# Editing a nanobody against a clostridial Vgr-related protein

The surface this nanobody covers, on a putative Vgr-related protein from Clostridia, is built from helices and neighboring loops. It combines a hydrophobic patch with several acidic side chains.

Target sequence: MNELDKIKAGRFIKNNGRVLRTINILRYKYAKLTDTQYALDDMPENEMLDSVNYLTESEYIQLRDISSKTPATLADCEVDQLEAKLTDKGIKLLSGRLKDELVDI

Starting nanobody: EVQLLESGGGEVQPGGSLRLSCAASGFTISSYPMSWYRQAPGKQREWVSHIILGGLTYYAESVKGRFTISRDNAKNTLYLQMSSLRAEDTAVYYCARYEYVGGRLLHVWGQGTLVTVKP

The two are predicted to dock like this:
Amino acid sequence: MNELDKIKAGRFIKNNGRVLRTINILRYKYAKLTDTQYALDDMPENEMLDSVNYLTESEYIQLRDISSKTPATLADCEVDQLEAKLTDKGIKLLSGRLKDELVDI
Amino acid sequence: EVQLLESGGGEVQPGGSLRLSCAASGFTISSYPMSWYRQAPGKQREWVSHIILGGLTYYAESVKGRFTISRDNAKNTLYLQMSSLRAEDTAVYYCARYEYVGGRLLHVWGQGTLVTVKP
């Protein structure tokens, strides 16, 4: 893994923690992903969405369509149609009861 | 033209191993995040594994510790090493390139390769 690859990996790990904590700060209820995006205005959209995808597939957050309130994915919906909530697993990760080397808490 | 071609599927006994290959053309595999998905009969396509920019890998809980994603940049090929195979691993396996465009996740899919785990 070259130096650029190490930098990208480190940034992904930091972003995962930042996105998770931001969703948590906004509330334990469903919060719009655009609110997270506003809070993290220094993070490029593609990097935020890469972290949202990781956190969703790792089951630390769950996504739903804002209008229908049904489960949704980034493949199905644009970011402005989605809201996120921490799962029990995501709460355990934030509290340190669960560890993930790909998430910098 | 962007293409992904999976191979290496087949029949295997429980506890066995297979290595799936995905030959990429029309792009450089190391420039995109890549993944494996699978679809069992009558079920929705499910995520199996990712390799992201920077070379980090991560896995669905159901395959963690049994499957390994990797790539060979010189051959422009993605791999999925599967071991300790179980009946529930029976599915068509798909290679995918993904990227985010306009706030959506977009995939380029391969054709799939069938893995059957027989009793």

Numbering is sequential along each chain, with no antibody scheme. Initially, the binder's CDR2 gathers I52, L56 and Y58 around target F12, while its W47 and H50 hydrogen-bond to target E57. CDR3 lays Y100 against target L49 and D50, then follows the target loop around L74 and A75.

All structures and outcomes here are computed, and none has been tested experimentally. Each step edits the current lead, the best binder so far.

## Step 1

The edits are L to K at position 53 and T to V at 57, where the old residues graze target K8 and L102, respectively. Predicted binding drops sharply, and no reliable pose emerges. A lysine beside target K8 may be repelled, though the valine could also contribute.

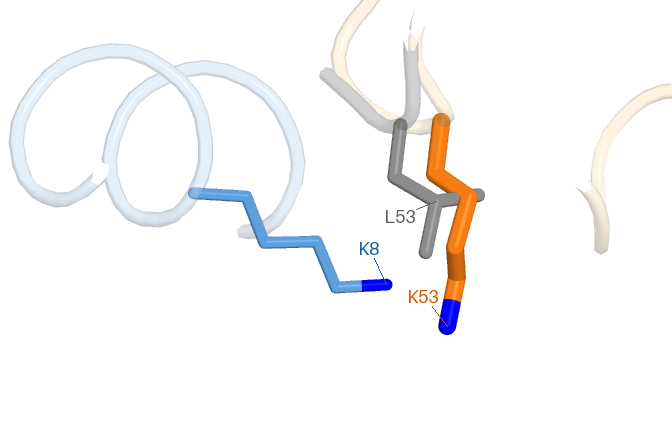
L to K at 53 near target K8, overlaid on the earlier pose, with the old side chain gray, the new orange and target residues blue. Only one of the repeated predictions is pictured each time, with dashes for its possible hydrogen bonds; some don't hold up in repeat predictions, and the text doesn't count them.

## Step 2

This step makes G to E at position 54, Y to R at 98 and R to S at 104. G54 skims target D5 and K8, Y98 skims target D50, and R104 contacts target E78 and hydrogen-bonds to the A75 backbone. So edited, the binder is expected to bind far less strongly. Its placement becomes uncertain, leaving the cause open.

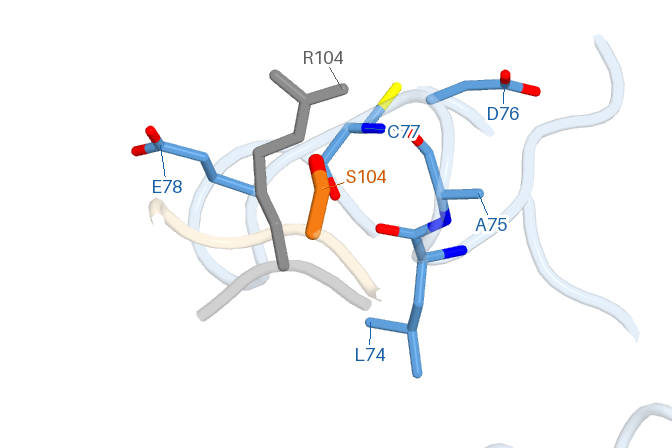
R to S at 104 beside target L74 through E78, overlaid on the earlier pose.

## Step 3

Next come S to D at position 31, L to I at 56 and Y to W at 58. S31 has no steady partner, L56 meets target A9, F12 and L102, and Y58 meets target F12, Y54 and L102. Carrying these edits, the binder is predicted to attach more firmly, and it becomes the current lead.

D31 stays free and I56 keeps leucine's partners. W58 covers target F12 and Y54 and hydrogen-bonds to E57. An indole plausibly suits this spot by offering both a broad aromatic face and an NH for the carboxylate, though its effect is not isolated.

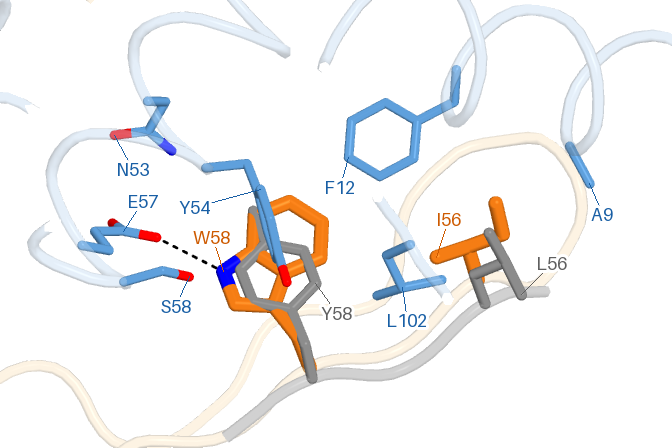
Y to W at 58 and L to I at 56, with target A9, F12, Y54 and E57.

## Step 4

L to I at position 53 comes with H to Y at 107. L53 brushes target K8, and H107 touches nothing steadily. The modelled association is about on par with the current lead, which stays. I53 rests against target K8 and Y107 against target A75, but the added contact brings no clear net benefit.

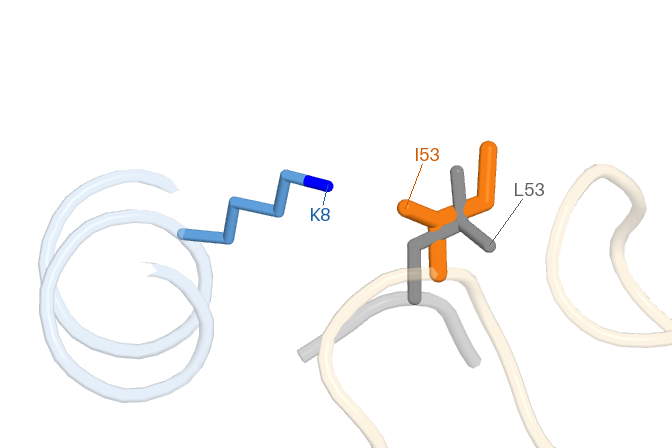
L to I at 53 beside target K8.

## Step 5

The edits are I to L at position 52, T to I at 57 and W to Y at 58. I52 and W58 share target F12, W58 also engages target Y54 and E57, and T57 grazes target L102. Swapped into the current lead, they severely impair predicted binding. No dependable pose results, perhaps because the fit around target F12 is disturbed.

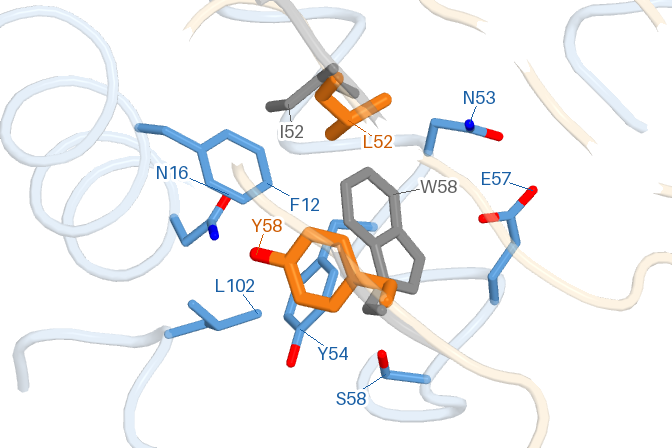
W to Y at 58 and I to L at 52 near target F12, Y54 and E57, overlaid on the earlier pose.

## Step 6

Here G to E at position 54 joins I to L at 56 and Y to R at 98. G54 skims the target's N-terminal stretch, I56 meets target A9, F12 and L102, and Y98 brushes target D50 and N53. Computed binding falls steeply, with no trustworthy pose. The edits shared with step 2 are suspects, but cannot be separated.

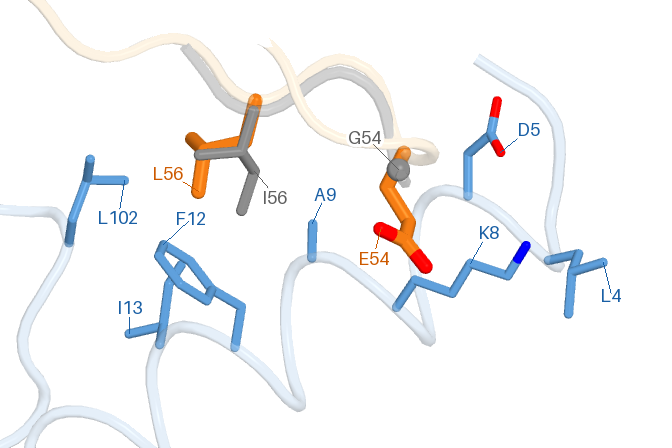
I to L at 56 and G to E at 54 near target K8, A9 and F12, overlaid on the earlier pose.

## Step 7

CDR3 receives Y to Q at position 98, V to R at 101 and H to Y at 107. Of the old residues, only Y98 reaches the target, lightly, at D50 and N53. With these edits the binder is predicted to bind more strongly, and all three are carried forward.

Y107 lies against target A75, Q98 grazes target N53, and R101 has no steady partner. Binder Y100 switches from target D50 to E45, binder L105 gains target L49, and binder H50 loses a hydrogen bond to target N53. Since Y107 brought no clear gain in step 4, its new companions probably matter.

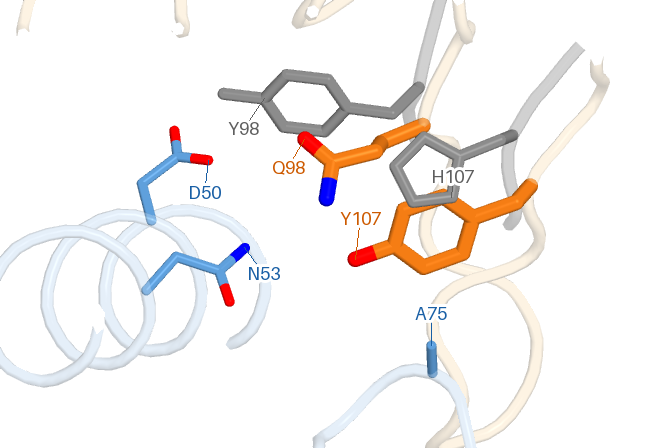
H to Y at 107 and Y to Q at 98, with target D50, N53 and A75.

## Step 8

This step combines P to S at position 33, L to I at 53 and I to L at 56. P33 brushes target D50, L53 brushes target K8, and I56 occupies the patch around target F12. The binder is expected to attach less firmly. I53 settles against target K8 and L56 adds target I13, but CDR3 gives up the E45 and L49 contacts just gained on the target, which may outweigh this.

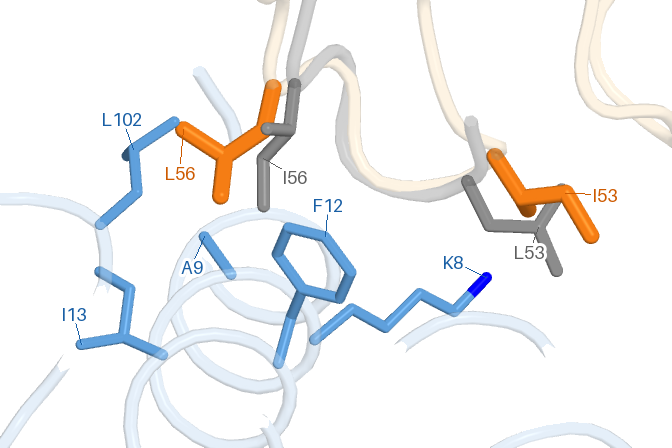
I to L at 56 and L to I at 53, with target K8, F12 and I13.

## Step 9

The edits are H to Y at position 50, G to H at 54 and L to Q at 105. H50 hydrogen-bonds to target E57, G54 skims target M1, D5 and K8, and L105 contacts target L49 and L74. Predicted association is heavily disfavored relative to the current lead. The binder cannot be placed reliably, possibly because of crowding in CDR2 or a polar group among the target's leucines.

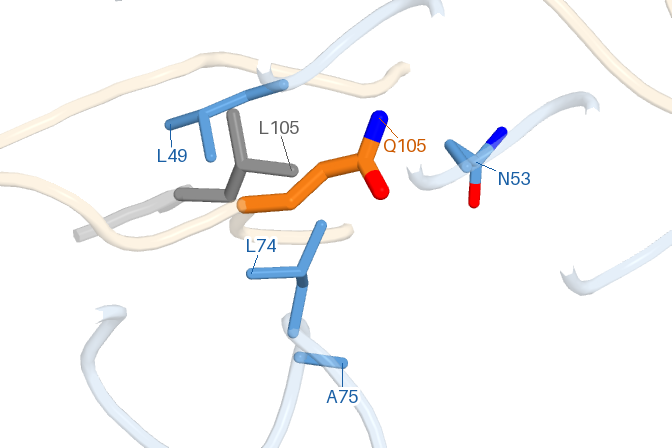
L to Q at 105, with target L49, N53, L74 and A75.

## Step 10

G to E at position 54 is paired with W to Y at 58. G54 lies lightly on the target's N-terminal stretch, while W58 engages target F12, N53, Y54 and E57. Together they greatly impair modelled binding. Y58 retains only target Y54, and E54 touches target K8 but approaches the like-charged D50. Lost aromatic coverage and hydrogen bonding are likely costs.

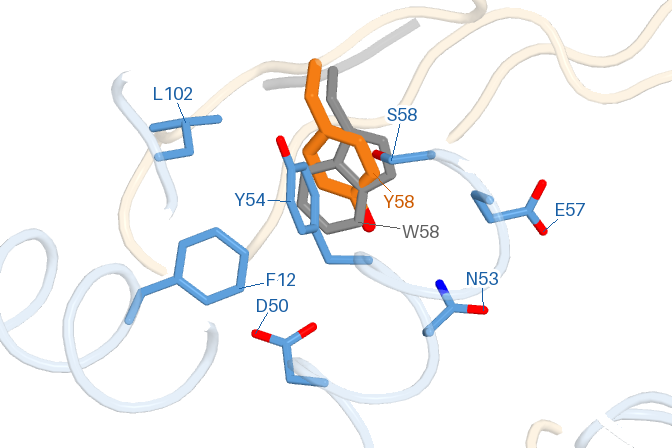
W to Y at 58, with target F12, Y54 and E57.

## Step 11

The same glycine and tryptophan, with the same partners, now undergo G to R at position 54 and W to N at 58. Predicted binding plunges, and no convincing pose is found. Asparagine is probably too small and polar to replace the indole, although arginine may share the blame.

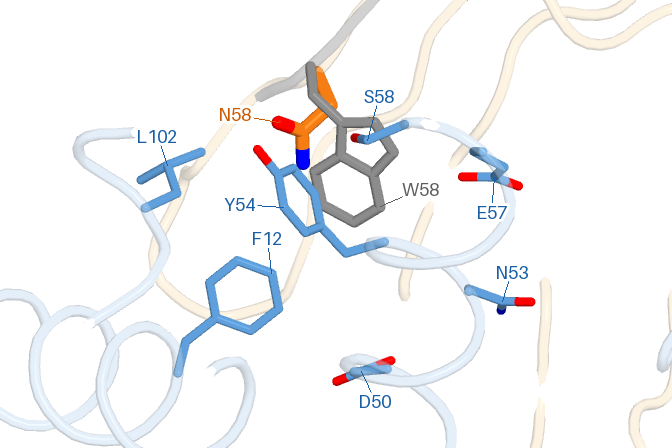
W to N at 58 near target F12, Y54 and E57, overlaid on the earlier pose.

## Step 12

I to G at position 52 and I to L at 56 both alter residues touching target F12. Edited this way, the binder is computed to bind less strongly. L56 adds target I13, but G52 touches nothing steadily and binder H50 loses its hydrogen bond to target E57. Removing the side chain presumably leaves a gap beside the target's phenyl ring.

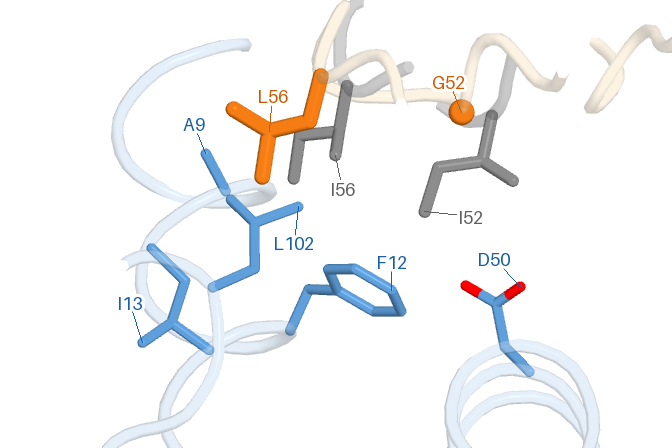
I to L at 56 and I to G at 52, with target A9, F12 and I13.

## Step 13

Now G to E at position 54 accompanies Y to F at 100 and R to K at 104. G54 skims the target's N-terminal stretch, Y100 hydrogen-bonds to target E45, and R104 leans on target E78. The binder is predicted to attach far less firmly, with its position unresolved. Loss of the tyrosine hydroxyl is one possible cause.

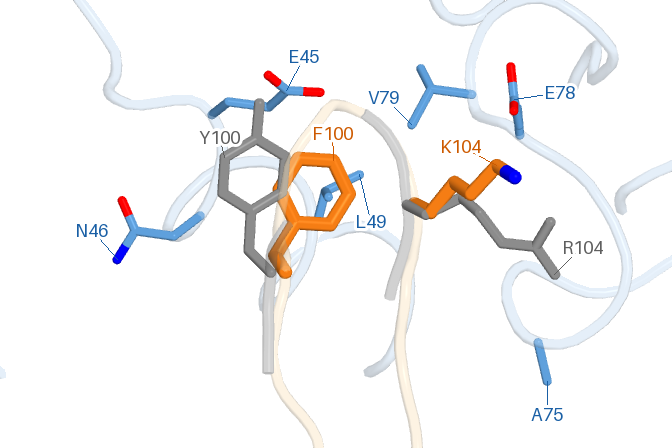
Y to F at 100 and R to K at 104 near target E45 and E78, overlaid on the earlier pose.

## Step 14

The edits are P to S at position 33 and I to L at 56. P33 grazes target D50, and I56 meets target A9, F12 and L102. Modelled association is disfavored relative to the current lead. S33 has no steady partner, while L56 again adds target I13. These contacts do not explain the loss.

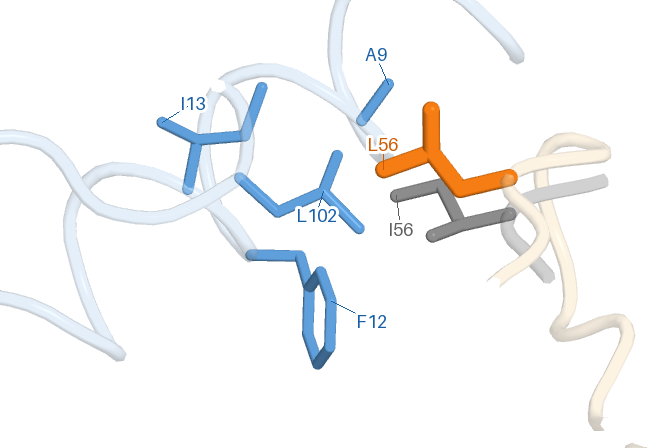
I to L at 56, with target A9, F12, I13 and L102.

## Step 15

I to L at position 56 and W to Y at 58 restore the starting residues at two sites touching target F12. The swap impairs predicted binding. Y58 still hydrogen-bonds to target E57, but binder H50 no longer does, and L56 loses target F12. This suggests that the isoleucine and tryptophan pair contributed to the gain in step 3.

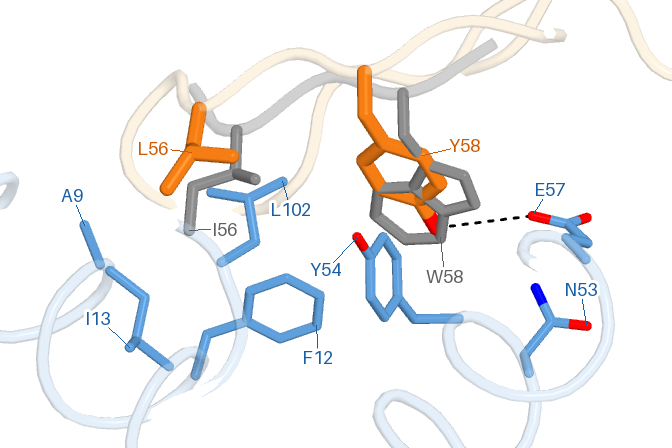
W to Y at 58 and I to L at 56, with target F12, Y54, E57 and L102.

## Step 16

G to E at position 54 comes with L to A at 105. G54 skims target M1, D5 and K8, and L105 contacts target L49 and L74. Predicted binding rises, making this the current lead.

E54 lies against target K8, though near the like-charged D50, and A105 keeps target L74. Binder R45 gains a salt bridge to target D76, binder H50 meets target N53, and binder Y100 moves from target E45 to N46. Every earlier E54 variant fared badly, so the smaller alanine may be letting the binder reseat.

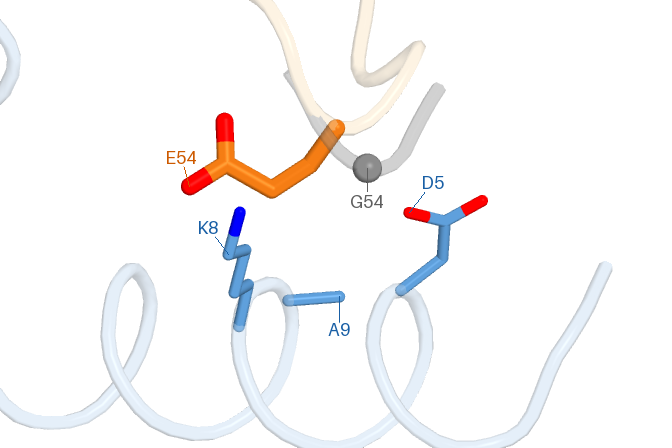
G to E at 54, with target D5, K8 and A9.

## Step 17

This step makes I to W at position 56, W to Y at 58 and Y to F at 100. I56 and W58 flank target F12, while Y100 contacts target N46 and L49 and hydrogen-bonds to D50 and N53. The edited binder is expected to bind much less strongly, and has no credible pose. Reshaping the hydrophobic cluster and deleting the hydroxyl could both contribute.

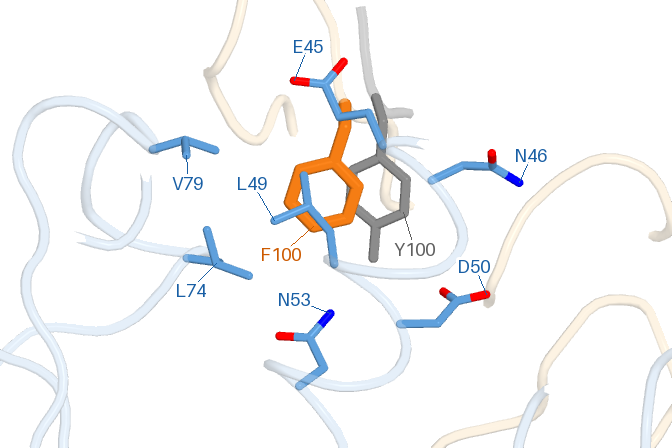
Y to F at 100 near target N46, L49, D50 and N53, overlaid on the earlier pose.

## Step 18

The edits are E to L at position 54, W to L at 58 and Y to S at 100. E54 touches target K8, W58 engages target F12, Y54 and E57, and Y100 lies along the target helix from N46 to N53. Carrying them, the binder is predicted to attach far less firmly.

L54 adds target F12, but L58 keeps only target Y54 and S100 merely brushes target N46. New contacts from binder Y37 and Y107 apparently cannot replace the lost rings and their hydrogen bonds.

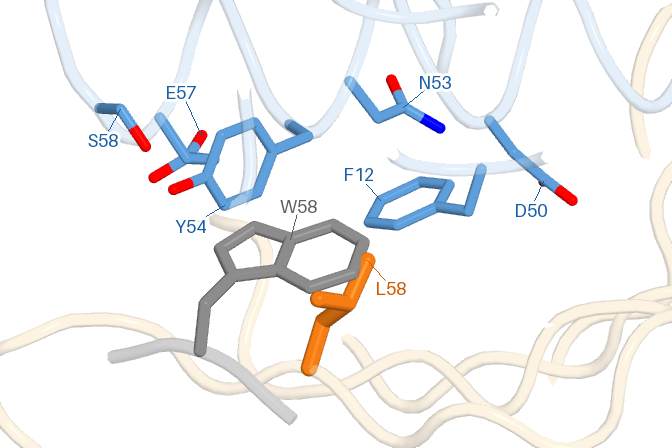
W to L at 58, with target F12, Y54 and E57.

## What this target wants

The best design comes from step 16 and also carries the edits of steps 3 and 7. Its predicted binding is far better than the starting nanobody's, with moderate confidence in the modelled interface.

Final nanobody: EVQLLESGGGEVQPGGSLRLSCAASGFTISDYPMSWYRQAPGKQREWVSHIILEGITWYAESVKGRFTISRDNAKNTLYLQMSSLRAEDTAVYYCARQEYRGGRALYVWGQGTLVTVKP

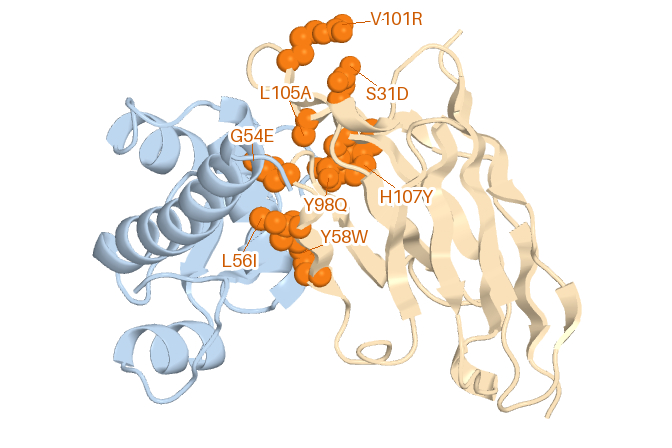
The final complex, with the target pale blue, the binder pale orange and side chains that differ from the start as orange spheres.

Because edits always came in groups, individual preferences are inferences. The predictions favor a hydrophobic cluster around target F12, with isoleucines at binder positions 52 and 56 and tryptophan at 58. They also favor hydrogen-bond donors facing the polar helix: binder H50 and W58 for target E57, Q98 for target N53, and Y100 for target D50 and N53. Along the target loop, a small A105 and an aromatic Y107 cover target L74 and A75, while binder R45 and R104 meet target D76 and E78.

The predictions argue against shrinking binder W58, removing the Y100 hydroxyl or replacing either isoleucine, even with leucine. Glutamate at binder position 54 is favored only alongside A105, and extra contacts alone do not ensure better predicted binding.